Researcher: A histidine on one of the target's helices stands out at this site, with aromatic, aliphatic and charged binder side chains gathered around it. The target is a bacterial PIN domain-containing protein, and its partner is a 78-residue minibinder.

Target sequence: MNGLLLDTHTFLWSLIADEKLSEKAKVLISNPEIPVYVSSVTFWEISLKSALGKLTLSPHTPEDLPAIAEHTMGFLTLPLEVEEAARFYHLPILHKDPFDRMLIWQAISRRLTLVTKDCQFSAYTQYGLSMIW

Starting binder: IVALREELGRGNIPFDERLEFARRLYDSIESYLSEEKREEYRRLYSAVEEARKISREEAYDRFYELIMFINRLIIKDV

Co-folded model of the target and the binder:
Amino acid sequence: MNGLLLDTHTFLWSLIADEKLSEKAKVLISNPEIPVYVSSVTFWEISLKSALGKLTLSPHTPEDLPAIAEHTMGFLTLPLEVEEAARFYHLPILHKDPFDRMLIWQAISRRLTLVTKDCQFSAYTQYGLSMIW
Amino acid sequence: IVALREELGRGNIPFDERLEFARRLYDSIESYLSEEKREEYRRLYSAVEEARKISREEAYDRFYELIMFINRLIIKDV
Repeated sequence: MNGLLLDTHTFLWSLIADEKLSEKAKVLISNPEIPVYVSSVTFWEISLKSALGKLTLSPHTPEDLPAIAEHTMGFLTLPLEVEEAARFYHLPILHKDPFDRMLIWQAISRRLTLVTKDCQFSAYTQYGLSMIW
Repeated sequence: IVALREELGRGNIPFDERLEFARRLYDSIESYLSEEKREEYRRLYSAVEEARKISREEAYDRFYELIMFINRLIIKDV
């Protein structure tokens, strides 16, 4: 295991609503020996939802979130690499949300454990997804 | 126990730098806040400074409370 990858809801909850995290997720996320990653895909999803009016970050903008994550929570940002993105077609389409599928693919390809409350992602464990809640 | 990622990778930022970031983050929103919220910030910030005299763990616990307060003011629930 090379660390944790937060899904988008888990990321936002860790910043403003940690009571929504499971006790196991809290313990793992707060362990200083375990790297905690937030994907560029998550920042893209948040930026898109903000542009659509589905999420508000006032007076800040989505551009501020990577620095907030890094400085307040010690999270690491994880880029989506070109080769990684180009190989995404290997992931079967078992889930409707493309942002979720991209996060799942990144967790598999980087050997990260996905921290997610969504049990529907368990369909991907046969393809190498490690997940925890 | 909620611990910050101070020693790993890009998230290994010294405590003083994190506290300064939190202060600047608060400064960016202060003009939009009620006096009640401004007083709450001052109380939380002072609690961090006092906790630093006690222990590293206390300082991080009070820092976490401070950043949760600030983050909730700038990030609306989804």

Modeller: That is the target's His71, which meets the binder's Phe21, Ile13 and Arg18. All structures and outcomes here are predictions rather than measurements, and real binding may differ.

Researcher: What does Leu8Trp/Phe21Val do to the binder? Leu8, in a loop, grazes the target's Pro32 and Glu33, while Phe21, on helix 1, rests against the target's Ala67, Ile68, His71 and Thr72.

Modeller: It ranks far lower than the start, and no reliable complex emerges. Losing the ring's broad contact may be responsible, though the tryptophan could contribute.

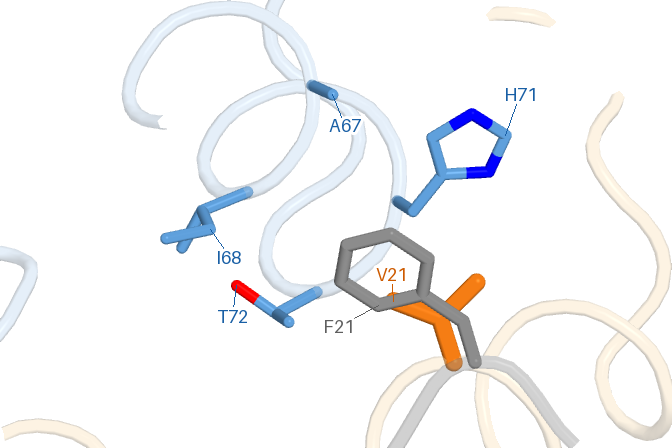
Phe21Val beside target Ala67, Ile68, His71 and Thr72, with the old side chain gray, the new one orange and target residues blue. The close-ups each come from a single predicted structure, whose polar contacts are dashed; the text goes by what most predictions agree on, which may be fewer bonds.

Researcher: And Phe21Met alone, against that same patch?

Modeller: Binding is predicted to weaken, and the binder's placement becomes uncertain. Methionine is hydrophobic but flexible, so the patch probably prefers a flat, rigid ring.

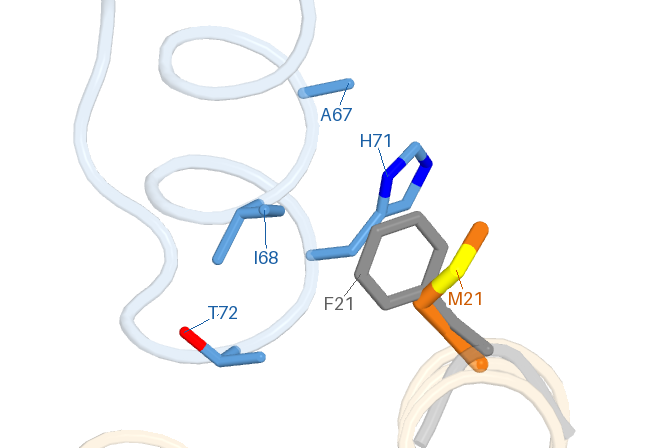
Phe21Met with target Ala67, Ile68, His71 and Thr72.

Researcher: How about Tyr64Lys/Asn71Tyr/Lys76Tyr? On helix 3, Tyr64 hydrogen-bonds to target Asp18 and touches Met73, and Asn71 bonds to the backbone of target Leu15. Lys76, in the tail, pairs backbones with target Thr56.

Modeller: The calculation strongly disfavors it and gives no dependable arrangement. With several interface positions altered together, the cause cannot be assigned.

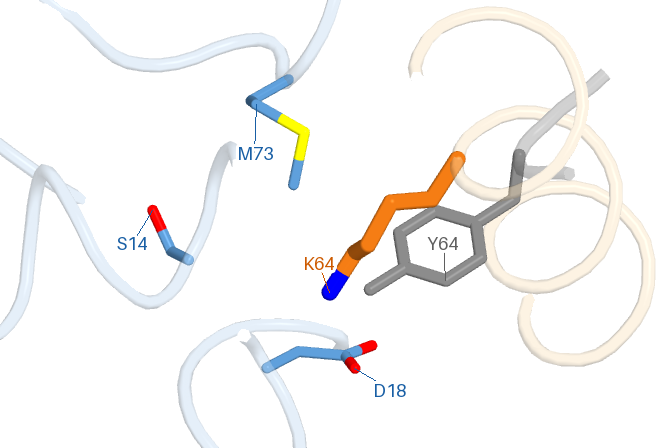
Tyr64Lys near target Ser14, Asp18 and Met73.

Researcher: Arg18, on helix 1, lies against target His71. What happens with Arg18Leu?

Modeller: This mutant ranks much lower, with no trustworthy structure to inspect. Arginine's long chain and flat tip may cover the histidine in a way leucine cannot.

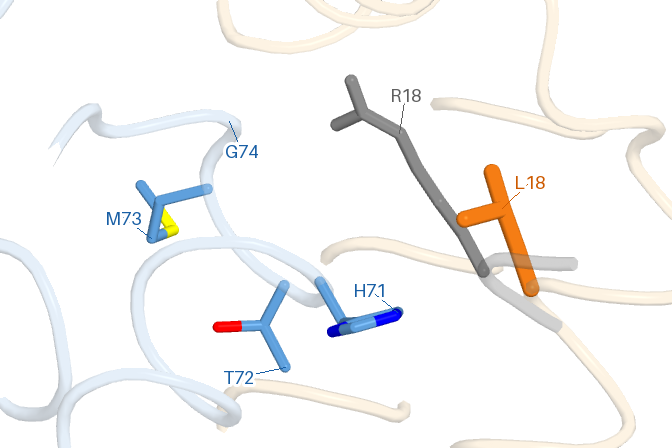
Arg18Leu beside target His71, Thr72, Met73 and Gly74.

Researcher: Take Ala3Asp/Phe21Ile/Ile67Leu. Besides the ring, it replaces Ala3, a loop residue without a steady partner, and Ile67, which meets target Thr72 from helix 3.

Modeller: It is predicted to weaken binding greatly, and the contacts are unresolved. Removing Phe21 is a plausible cause, but the other changes are not separated from it.

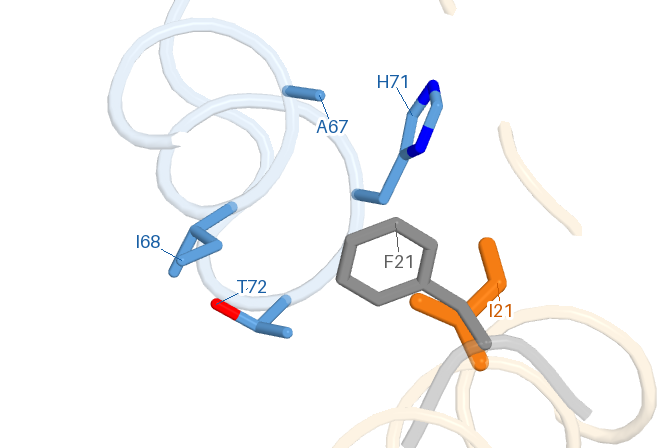
Phe21Ile facing target Ala67, Ile68, His71 and Thr72.

Researcher: What about Arg10Ala? Arg10 sits in the binder's opening loop with no lasting target contact.

Modeller: It ranks higher and becomes the best design so far. Ala10 settles against target Leu76, and binder Leu4 reaches target Pro32. A small nonpolar side chain probably lets the loop lie closer.

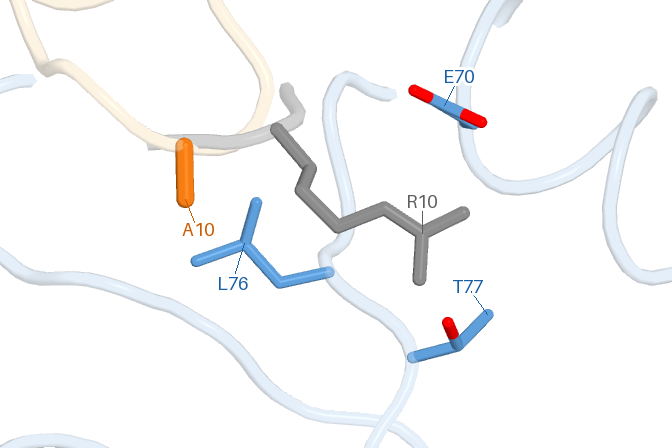
Arg10Ala near target Glu70, Leu76 and Thr77.

Researcher: With Ala10 kept, how does Asn71Trp/Ile74Met fare? Asn71 has its bond to target Leu15, while Ile74, also on helix 3, touches target His60 and pairs backbones with Ser58.

Modeller: A large loss of binding is predicted, with no credible docking. Tryptophan may be too bulky here, although the methionine could also matter.

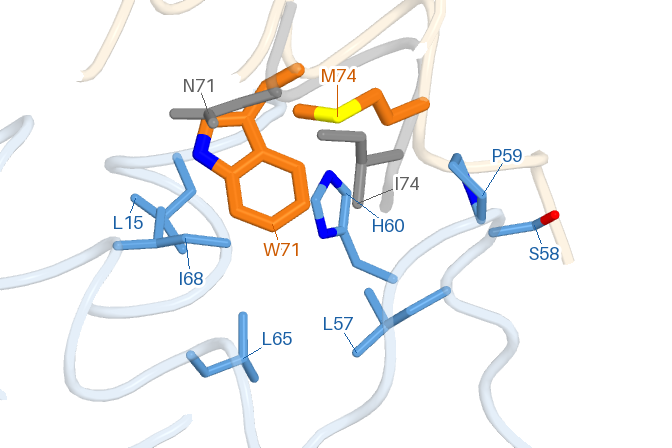
Asn71Trp/Ile74Met among target residues including Leu15, Ser58, His60 and Ile68.

Researcher: And Asn71Leu by itself, replacing that same hydrogen-bonding side chain?

Modeller: The calculation favors it, so it is carried forward. Leu71 nestles against target Leu15 and Ile68, and binder Ile74 gains target Leu57, though the tail loses some contacts. These nonpolar neighbors seem to reward hydrophobic packing more than the hydrogen bond.

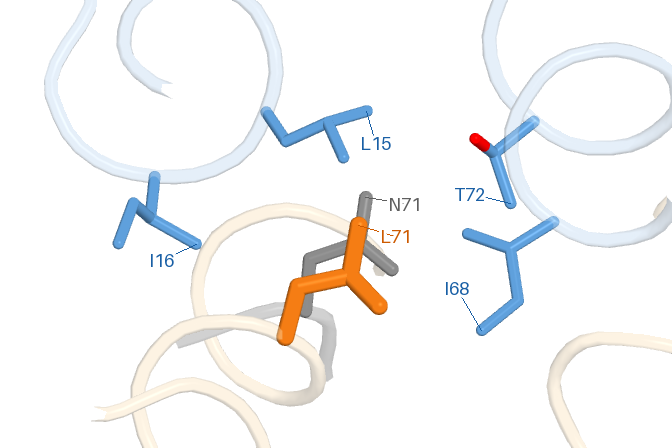
Asn71Leu with target Leu15, Ile16, Ile68 and Thr72.

Researcher: Consider Phe21Thr/Arg72Trp/Ile74Trp. Phe21 covers its usual patch, Arg72 on helix 3 touches target Ile16 and bonds to its backbone, and Ile74 meets target Leu57, Ser58 and His60.

Modeller: That ranks far lower than the best design so far, and its binding geometry is uncertain. Lost ring packing, crowding by the tryptophans, or both could explain it.

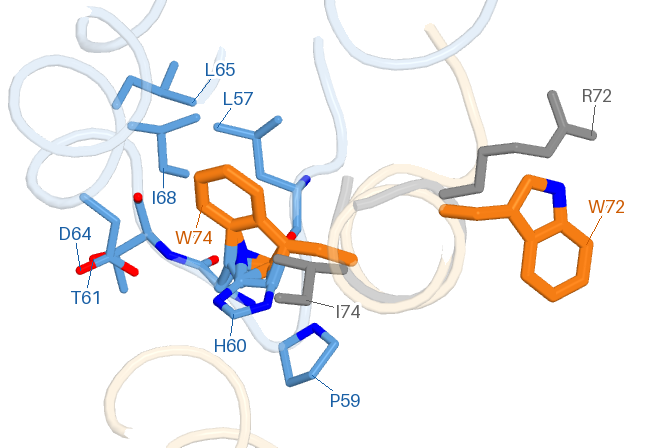
Arg72Trp/Ile74Trp with target residues including Leu57, Pro59, His60 and Leu65.

Researcher: What of Ile1Val/Phe21Val? Phe21 is placed as before, and Ile1, at the binder's tip, now touches target Asp18 and bonds through its backbone to Ser30.

Modeller: It is disfavored. Val21 keeps target His71 and Thr72 but misses Ala67 and Ile68, while Val1 only brushes target Glu33. Shortening either side chain could cost useful packing.

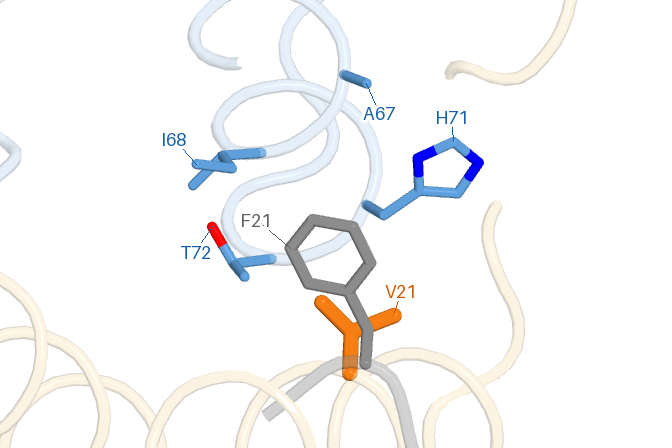
Phe21Val alongside target Ala67, Ile68, His71 and Thr72.

Researcher: Val2Ser/Glu6Gly/Asp77Gly alters both terminal loops. Val2 touches target Met73, Glu6 has no stable partner, and Asp77 skims target Lys54 and Leu55. What follows?

Modeller: Together they are predicted to strengthen binding, and all are kept. Ser2 meets target Ser30 and bonds to it through its own backbone, while Ile1 gains target Ser14, Leu21 and a backbone bond to Asp18. The glycines make only glancing contact. Added flexibility may help the opening loop settle, but no single change earns the credit.

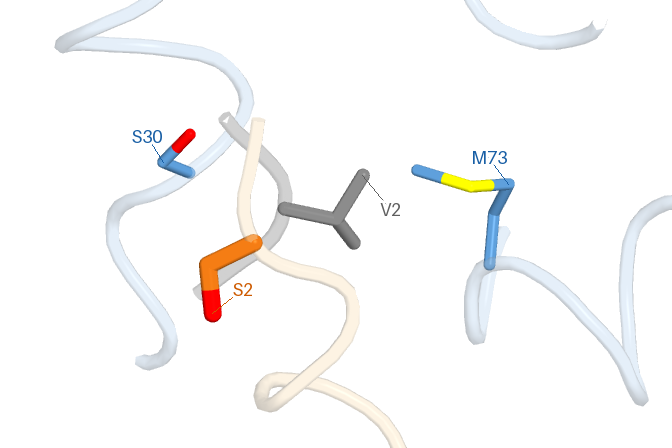
Val2Ser near target Ser30 and Met73.

Researcher: And Leu8Arg/Leu73Gln? Leu8 now leans on target Pro32, and Leu73, on helix 3, hardly reaches target Ser58.

Modeller: The pair ranks higher, giving a new best design so far. Arg8 has no steady contact, Gln73 stays marginal, and binder Tyr32 picks up target Pro59. These contacts do not clearly explain the gain.

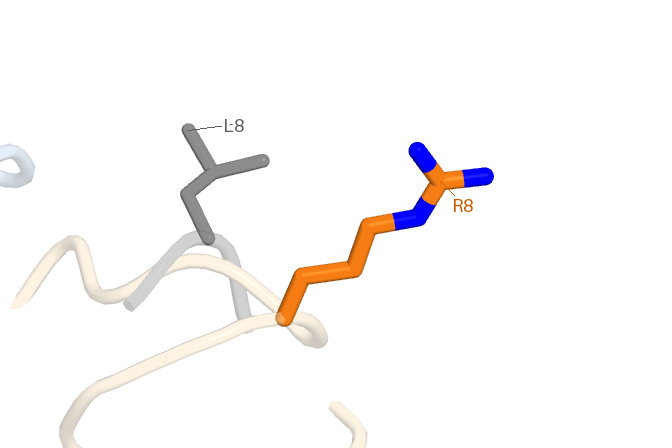
Leu8Arg, with the old binder laid onto the new pose and no target residue close enough to draw.

Researcher: What does Phe21Asn do where the ring spans target Ala67, Ile68, His71 and Thr72?

Modeller: Predicted binding falls sharply. The binder shifts, and Asn21 keeps only His71, bonding to its backbone. That bond apparently cannot replace the broad nonpolar contact.

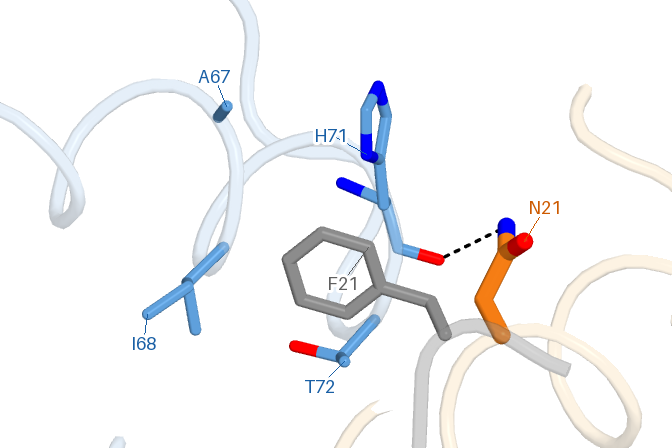
Phe21Asn beside target Ala67, Ile68, His71 and Thr72.

Researcher: And Phe21Lys, a longer side chain on the same patch?

Modeller: It is strongly disfavored. Lys21 touches and hydrogen-bonds to target His71 but leaves the rest of the patch, suggesting that length is no substitute for the ring.

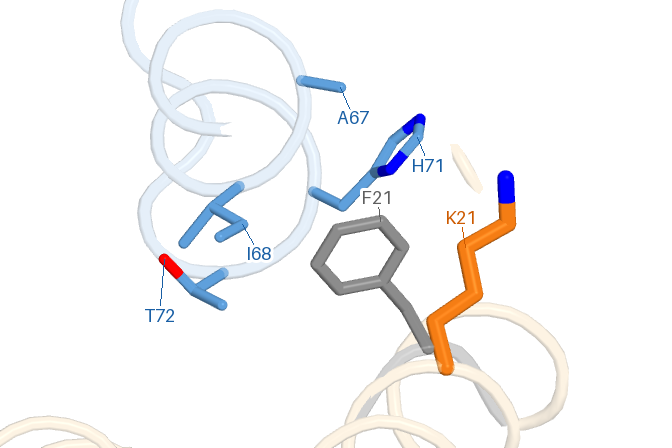
Phe21Lys with target Ala67, Ile68, His71 and Thr72.

Researcher: How does Gly11Tyr/Phe21Ser/Leu71Ala compare? Along with the ring, it replaces loop residue Gly11, which grazes target Leu76, and Leu71, which contacts target Leu15 and Ile68.

Modeller: It ranks far lower, without a reliable complex. Shrinking both Phe21 and Leu71 probably uncovers target Ile68, though the tyrosine's part is unknown.

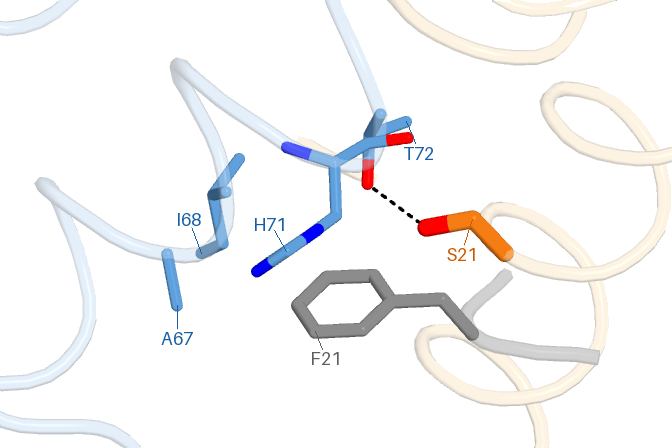
Phe21Ser facing target Ala67, Ile68, His71 and Thr72.

Researcher: Phe63, on helix 3, sits against target Thr72. What about Phe63Glu?

Modeller: Weaker binding is expected. Glu63 finds no steady partner, and several opening-loop contacts disappear. A charged group presumably covers this spot less well than a ring.

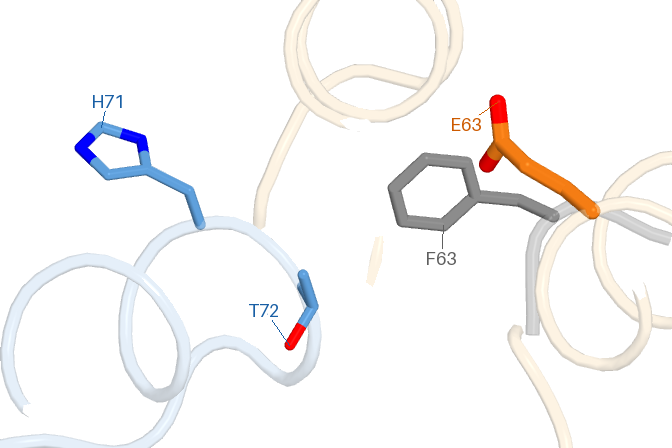
Phe63Glu near target His71 and Thr72.

Researcher: What does Arg18Thr do at the arginine's contact with target His71?

Modeller: The calculation disfavors it heavily. Thr18 scarcely reaches the histidine, which, together with the leucine result, suggests that this position needs reach.

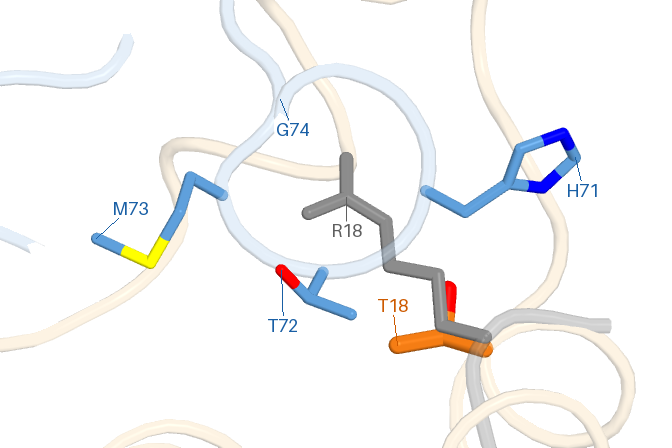
Arg18Thr beside target His71, Thr72, Met73 and Gly74.

Researcher: Lys76Asp reverses a charge where the tail pairs backbones with target Thr56. Does it matter?

Modeller: The ranking is about the same, and Lys76 stays. Asp76 makes the same backbone bond, which probably depends little on the side chain.

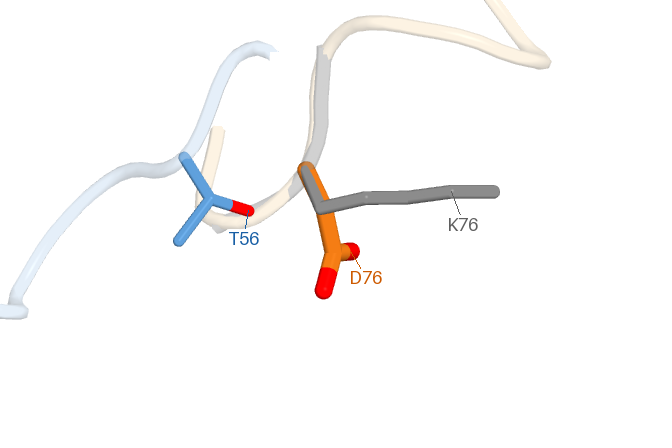
Lys76Asp next to target Thr56.

Researcher: And Ile1Val/Arg23Glu/Leu71Asn? Ile1 touches target Ser14, Leu21, Lys26 and Met73 and bonds to Asp18. Arg23, on helix 1, has no regular partner, and Leu71 meets target Leu15 and Ile68.

Modeller: This mutant is predicted to bind much more weakly. Val1 disengages, neighboring loop contacts go, and Asn71 trades packing for its bond to the backbone of target Leu15. That fits the earlier preference for leucine, but the other changes may share the cost.

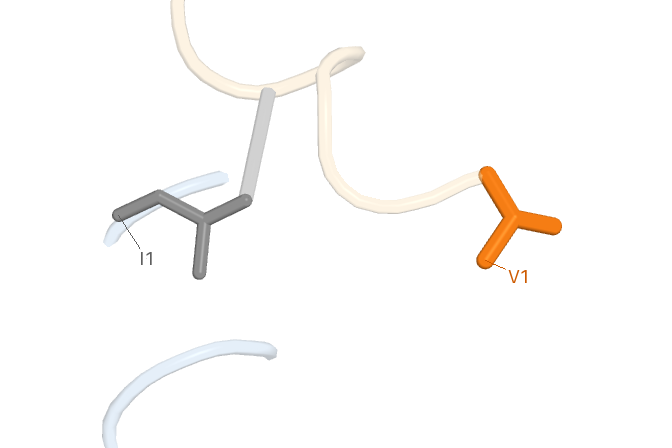
Ile1Val, with the old binder overlaid on the new pose and no target residue near enough to show.

Researcher: Which design ranks highest overall?

Modeller: The one carrying Val2Ser/Glu6Gly/Leu8Arg/Arg10Ala/Asn71Leu/Leu73Gln/Asp77Gly. It ranks far higher than the start, and its interface is predicted with confidence.

Its sequence: ISALRGERGAGNIPFDERLEFARRLYDSIESYLSEEKREEYRRLYSAVEEARKISREEAYDRFYELIMFILRQIIKGV

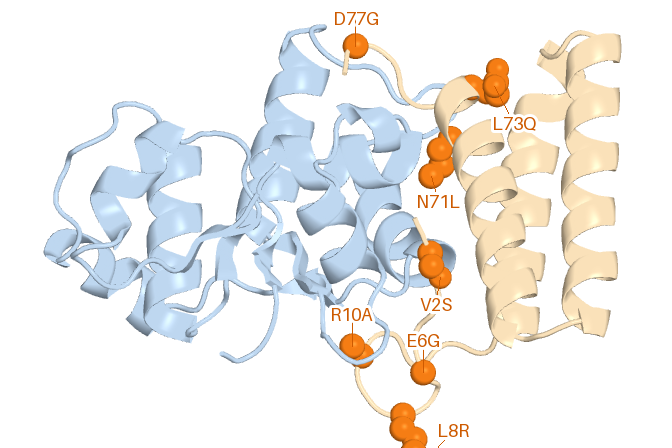
The whole final complex, with the target pale blue, the binder pale orange and side chains that differ from the start as orange spheres.

Researcher: So what does this target want from a binder?

Modeller: The predictions favor broad coverage of the target helix bearing Ile68, His71 and Thr72. On the binder, that means phenylalanine at 21, a long arginine at 18, phenylalanine over glutamate at 63, and leucine at 71 to bridge target Leu15 and Ile68. They also favor a small alanine at 10, against target Leu76.

Around that center, the modelled binder tucks Ile1 against target Leu21 and Met73, and its Arg72 forms a salt bridge with target Glu19. Binder Ile74 and Lys76 pair backbones with target Ser58 and Thr56, and position 76 accepts either charge.

The calculations argue against shortening Arg18, replacing Phe21, or trading nonpolar packing for a hydrogen bond at 21 or 71. Mutants with large aromatics at 71, 72 or 74 also rank far lower, although that evidence comes only from combined changes.